# Designing a minibinder for a strand-rich surface of peptidase S1

The surface that the binder covers on peptidase S1 from Alphaproteobacteria is made of β-strands and the loops around them. It offers backbone groups for hydrogen bonding alongside a mixture of polar, charged and hydrophobic side chains.

Target sequence: MRHFLYSLFFVILAGGAQACPDYQLWGNERYELTGRQLYSPVSINVVAGGQYNLSNCGLRARNWSGPMPGYVIGRPDFSLTINGIKGYQLEFRVVSQCDSTLLINTAGVNWYFDDDDNGNADPKIRLTRPAGDGIYDVWIGTFDGSQCNAQLIVETF

Starting binder, 65 residues: QNKYELVVSVIYVDEDGRRTPLAPEKLDYDDDDPESERRLDAIIQRFEAQYGGNPRVKIAVEGID

All structures and binding outcomes described here are computed predictions, and none comes from an experiment.

The binder meets this surface mainly through three strands. The first touches target Arg62, Gly108, Val109 and Arg129, the second reaches target Tyr23 and Gln24, and the third runs beside target Thr128 and Arg129. Each step makes one or more replacements in the current lead, the best design so far, and is judged against it.

## The second strand and the chain's end

Step 1 is R19Q. Binder Arg19, in the second strand, rests against target Tyr23 and makes hydrogen bonds with Tyr23 and Gln24. The modelled interaction stays about the same, and the starting design remains the current lead. Gln19 lies against target Ala107 and Ile135 and bonds to the Ile135 backbone, while binder Ala60 gains contact with target Ala131. One set of contacts seems to substitute for another.

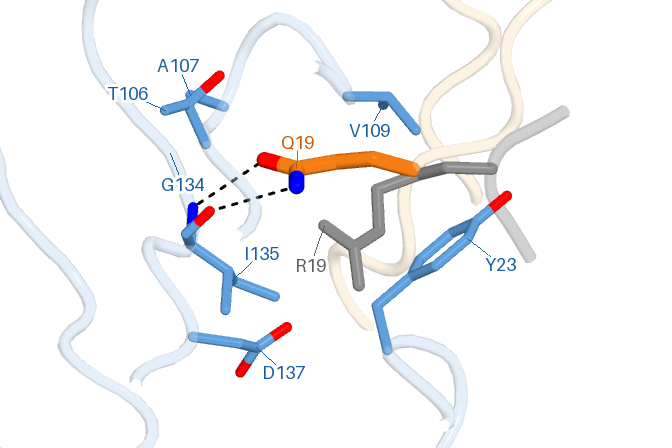
R19Q, with the old side chain in gray, the new one in orange and target residues, including Tyr23, Ala107 and Ile135, in blue. These views use one predicted model apiece and draw its polar contacts as dashes; only those that persist from model to model count as bonds in the text.

Step 2, D65Q, changes the binder's last residue, which pairs its backbone with target Arg126 and touches both Arg126 and Thr128. Predicted binding holds level, so Asp65 stays. Glutamine makes the same contacts, suggesting that the side chain's negative charge adds little here, even beside an arginine.

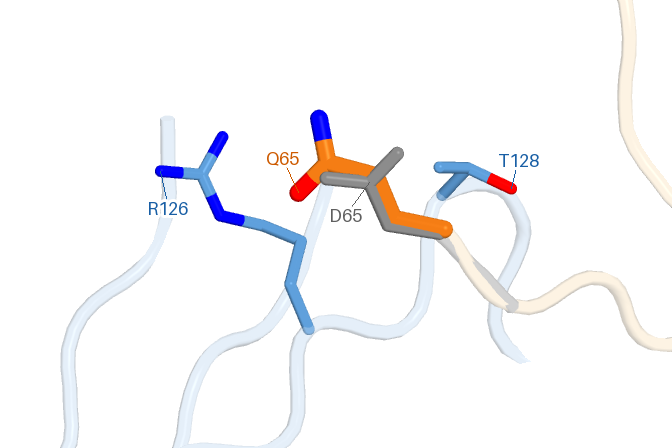
D65Q beside target Arg126 and Thr128.

In step 3, K26V replaces a second-strand lysine that only grazes target Arg62. There is no appreciable change in the modelled interaction, and the replacement is dropped. Valine is just as peripheral, which probably explains why removing a positive charge near an arginine brings nothing.

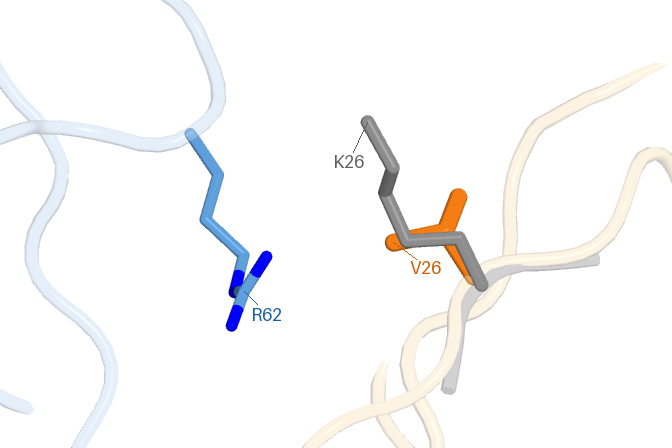
K26V near target Arg62.

## Around target Arg129 and Val109

Step 4 is V61I, in the third strand, where binder Val61 brushes target Arg129, Pro130 and Ala131. The modelled interaction is essentially unchanged, and valine is retained. Isoleucine touches the same residues just as lightly, so its extra carbon apparently finds nothing to fill.

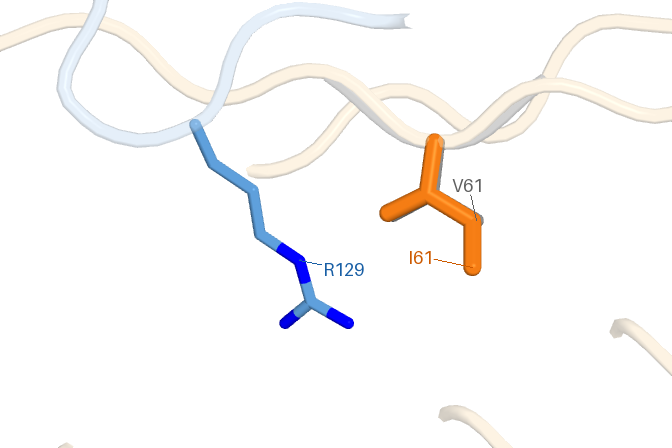
V61I next to target Arg129.

Step 5 combines I11V+P21G. Binder Ile11, in the first strand, sits against target Gly108 and Val109, and binder Pro21, in the second, also meets Val109. The pair leaves predicted strength about where it was and is not carried forward. Val11 keeps both contacts, whereas Gly21 only skims target Tyr23 and Val109. Binder Ser9 gains a hydrogen bond to the target Gly108 backbone, and binder Arg19 trades its bonds with target Tyr23 for bonds with Asn105. Gains may offset losses, though the two replacements cannot be judged separately.

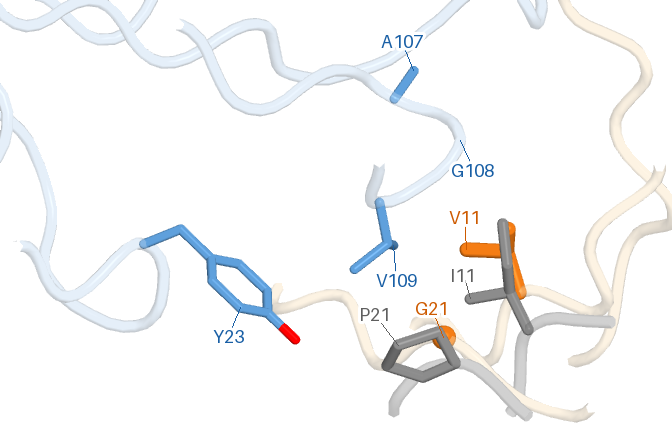
I11V+P21G with target Tyr23, Ala107, Gly108 and Val109.

## The target loops at Asp133 and Tyr23

Step 6, K58H, concerns a third-strand lysine with no lasting target contact. The modelled interaction gets neither stronger nor weaker, and the current lead stands. Histidine also fails to engage the target, a likely reason for the indifference.

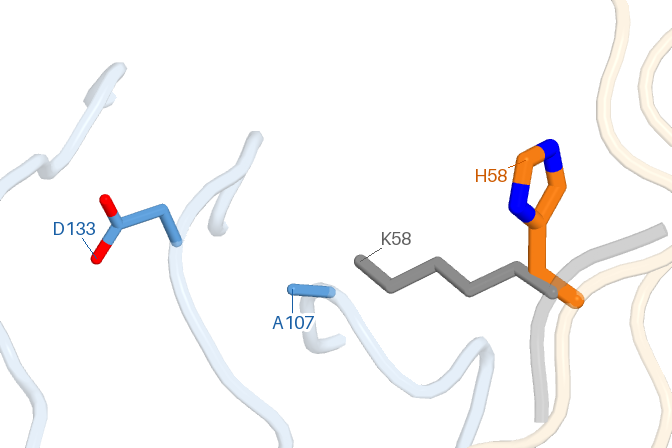
K58H with target Ala107 and Asp133.

Step 7 is R19W, replacing the binder arginine that lies on target Tyr23 and bonds to Tyr23 and Gln24. The modelled interaction gets weaker, so Arg19 stays. Trp19 keeps a backbone hydrogen bond to Tyr23 and leans on target Val109, but the other bonds disappear. Both arginine and glutamine reach the target backbone with a flexible polar side chain, and the rigid, bulky indole seems unable to do so.

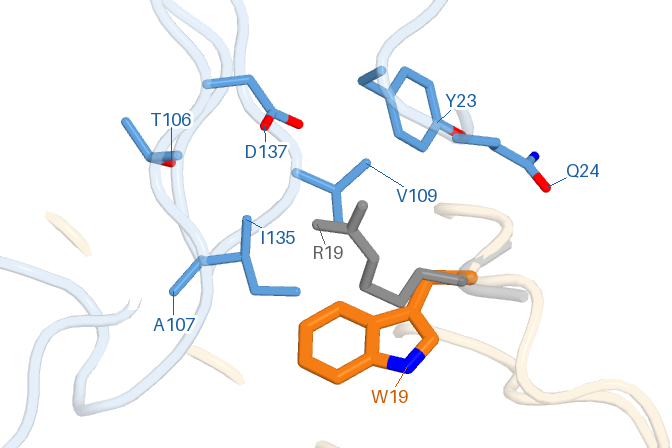
R19W among target Tyr23, Gln24, Val109 and Ile135.

## The middle of the third strand

Step 8 makes the replacement E62K. Binder Glu62 hydrogen-bonds to target Thr106, Asn110, Tyr112 and the backbone of Ala131, and fits against Thr106, Tyr112, Pro130 and Ala131. The modelled interaction becomes far weaker, and the replacement is rejected. No reliable bound arrangement emerges, so new contacts cannot be described. A carboxylate accepts hydrogen bonds from hydroxyl and amide groups, whereas lysine's longer, positive side chain only donates them, and it probably cannot satisfy this site.

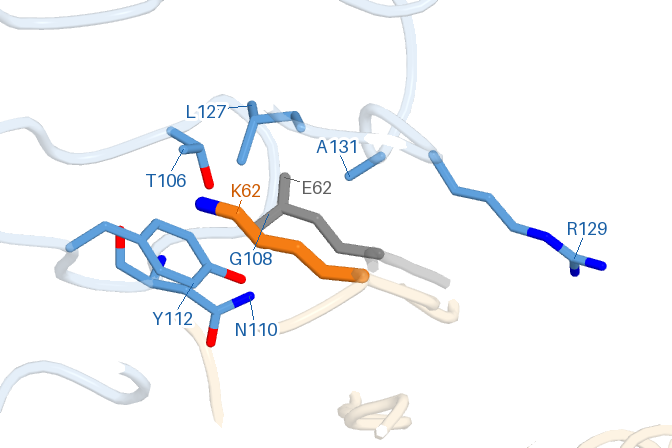
E62K laid onto the earlier design's pose, with target Thr106, Asn110, Tyr112 and Ala131.

Step 9 makes the replacement G63R. Binder Gly63 meets target Thr128 and Arg129 through backbone hydrogen bonds alone. The modelled interaction gets stronger, and this design becomes the current lead. Arg63 preserves the backbone pairing, adds a side-chain hydrogen bond to Thr128 and lies along both target residues. Elsewhere, binder Ser9 settles against target Gly108 and bonds to its backbone and to Asn110, while binder Leu6 loses contact with target Arg129. The added contacts plausibly help, and replacing a flexible glycine may also steady the strand.

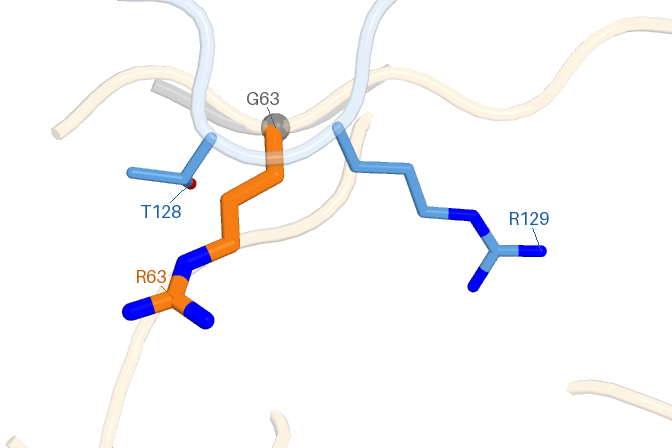
G63R alongside target Thr128 and Arg129.

## The second strand and the loop before it

Step 10, P21F, changes the binder proline that rests on target Val109. The result is a much weaker modelled interaction, and Pro21 is kept. Phenylalanine still touches Val109, and binder Ser9 loses its close fit against target Gly108. These small differences do not explain so large a drop. Since glycine is tolerated here in step 5, alongside I11V, excess bulk is a likelier cause than the loss of proline itself.

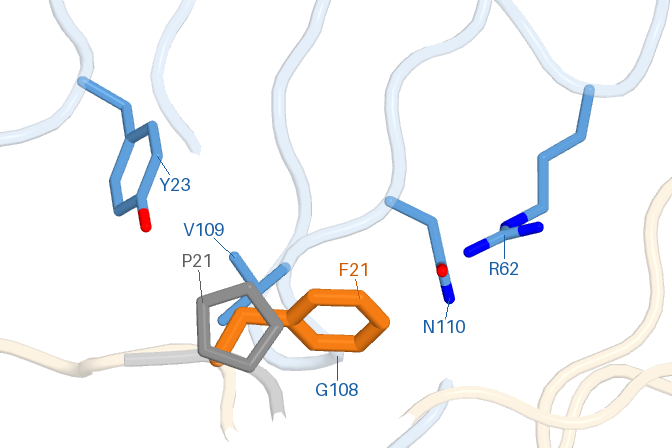
P21F with target Tyr23, Arg62, Gly108, Val109 and Asn110.

In step 11, D16E lengthens a binder loop residue that has no stable contact with the target. Predicted binding hardly moves, leaving the current lead in place. Glutamate carries the same charge and apparently remains out of reach too.

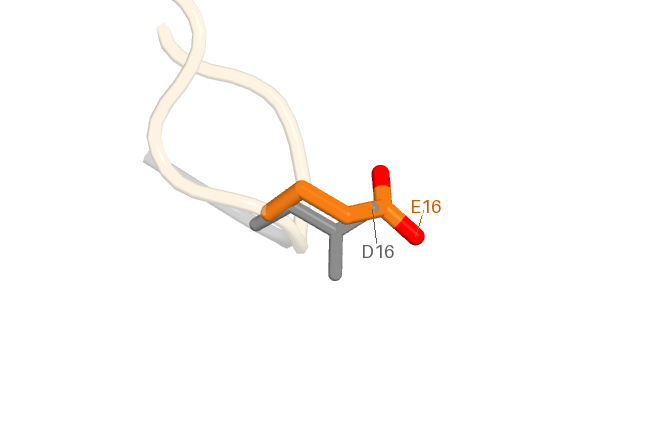
D16E, with no target residue close enough to be drawn.

## Between target Thr106 and Ile135

Step 12 is E62N, at the binder glutamate bonded to target Thr106, Asn110, Tyr112 and Ala131, which in the current lead also touches Leu127. The modelled interaction weakens sharply, and Glu62 stays. The variant cannot be placed on the target with confidence. Asparagine can accept hydrogen bonds but is shorter and uncharged, so polarity alone seems insufficient. The site probably needs glutamate's reach, its charge or both.

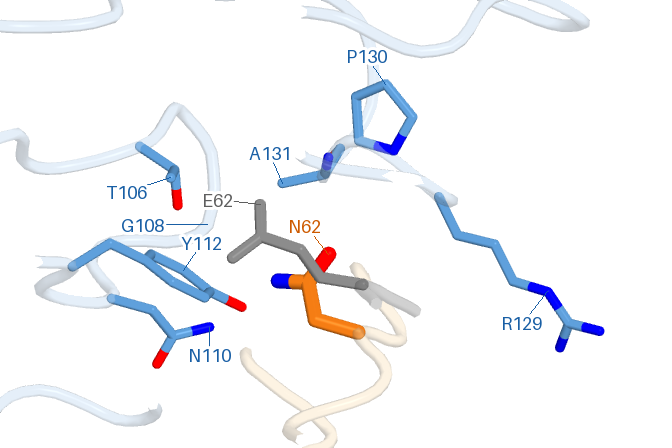
E62N with target Thr106, Asn110, Tyr112, Pro130 and Ala131.

Step 13 pairs R19Q+A60G. Binder Arg19 now bonds to target Tyr23 and Gln24, touches Tyr23 and Ile135, and forms a salt bridge with Asp137. Binder Ala60, in the third strand, sits against target Ala131. Together the replacements make the modelled interaction stronger, and both enter the current lead. Gln19 keeps the backbone bond to Gln24 and the contact with Ile135, and bonds to the Ile135 backbone, while Gly60 scarcely reaches Ala131. With the salt bridge and Tyr23 contacts gone, the contacts offer no clear explanation. R19Q alone is neutral in step 1, on a different background, and A60G is never tried alone, so the credit belongs to the pair.

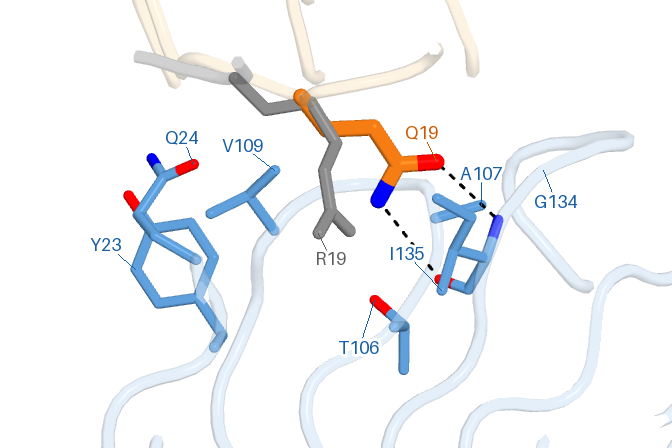
R19Q with target Tyr23, Gln24, Ala107 and Ile135.

Step 14 applies E62K to this new lead, where binder Glu62 still bonds to target Thr106, Asn110, Tyr112 and Ala131. Once more the modelled interaction is far weaker, and lysine is discarded. As before, no dependable pose is found. The improvements elsewhere seem unable to compensate for losing this hydrogen-bond network.

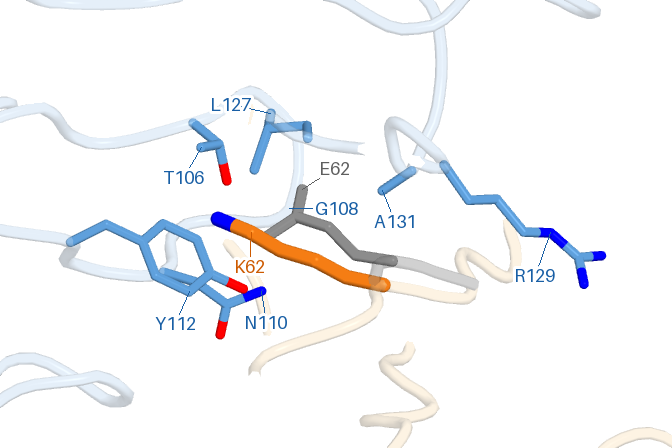
E62K laid onto the earlier design's pose, among target Thr106, Asn110, Tyr112, Leu127 and Ala131.

## Target Thr128 and the bordering loops

Step 15 is R18Q+R63H. Binder Arg18, in the second strand, leans on target Gln24, while binder Arg63 bonds to and lies along target Thr128 and Arg129. The modelled interaction is comparable, so both arginines remain. Gln18 only brushes target Gln24 and Trp26. His63 loses arginine's close packing but keeps the backbone pairing and the side-chain bond to Thr128, and binder Ile64 gains contact with target Ile125. This suggests that the hydrogen bonds at position 63 matter more than arginine specifically, although the accompanying replacement limits that inference.

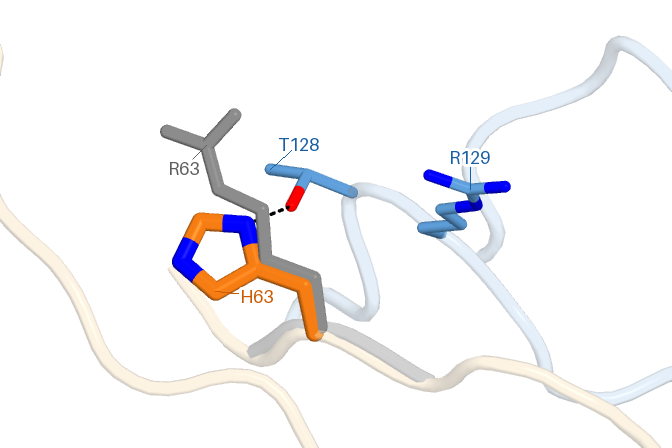
R63H beside target Thr128 and Arg129.

Step 16 is D16N+K58R. In the current lead, binder Asp16 grazes target Trp26 and binder Lys58 grazes target Asp133. Predicted strength is much the same, and neither replacement is adopted. Asn16 remains marginal, Arg58 bonds to the backbones of target Ala107 and Asp133, and binder Ile64 again picks up target Ile125. New hydrogen bonds at the rim may do little more than replace bonds to water.

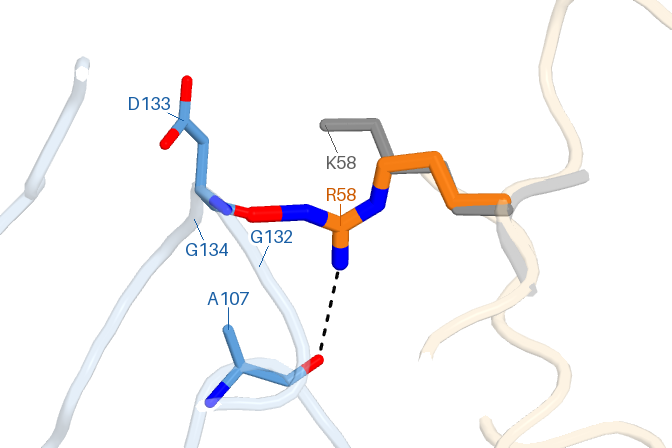
K58R with target Ala107, Gly132, Asp133 and Gly134.

## The whole interface

The best design overall is the one from step 13, carrying R19Q+A60G+G63R. Its modelled interaction is far stronger than that of the starting binder, and its interface is predicted with confidence.

Final binder: QNKYELVVSVIYVDEDGRQTPLAPEKLDYDDDDPESERRLDAIIQRFEAQYGGNPRVKIGVERID

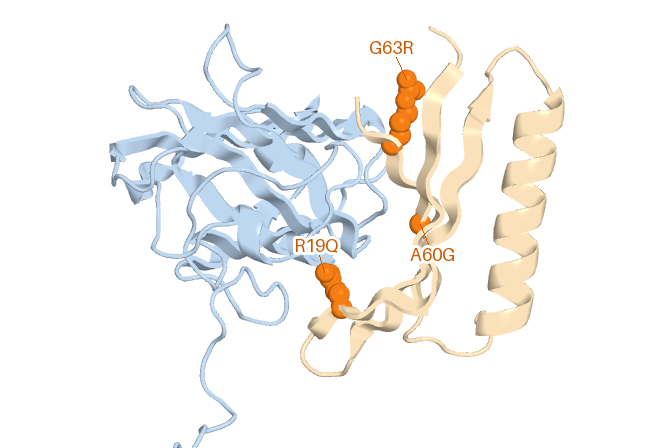
The final complex, with the target in pale blue, the binder in pale orange and the side chains that differ from the start as orange spheres.

The predictions favor a binder whose third strand and tail pair, backbone to backbone, with target Arg126, Thr128 and Arg129. They favor glutamate at binder position 62, reaching target Thr106, Asn110, Tyr112 and Ala131. At position 63 they prefer a side chain that can bond to target Thr128 over glycine, with arginine the best supported and histidine a plausible alternative. On either side, binder Val61 and Ile64 supply hydrophobic contact, Val61 with target Arg129 and Ile64 with target Asn63, Tyr112 and Leu127.

Around target Gly108 and Val109, the favored design uses compact side chains, binder Ser9, Ile11 and Pro21. Binder position 19 suits a flexible polar residue that reaches the target backbone, and glutamine there together with Gly60 fares best. The replacements tried at binder positions 16, 26, 58, 61 and 65 bring no predicted gain. What the predictions advise against is tryptophan at 19 and, much more strongly, phenylalanine at 21 and lysine or asparagine at 62.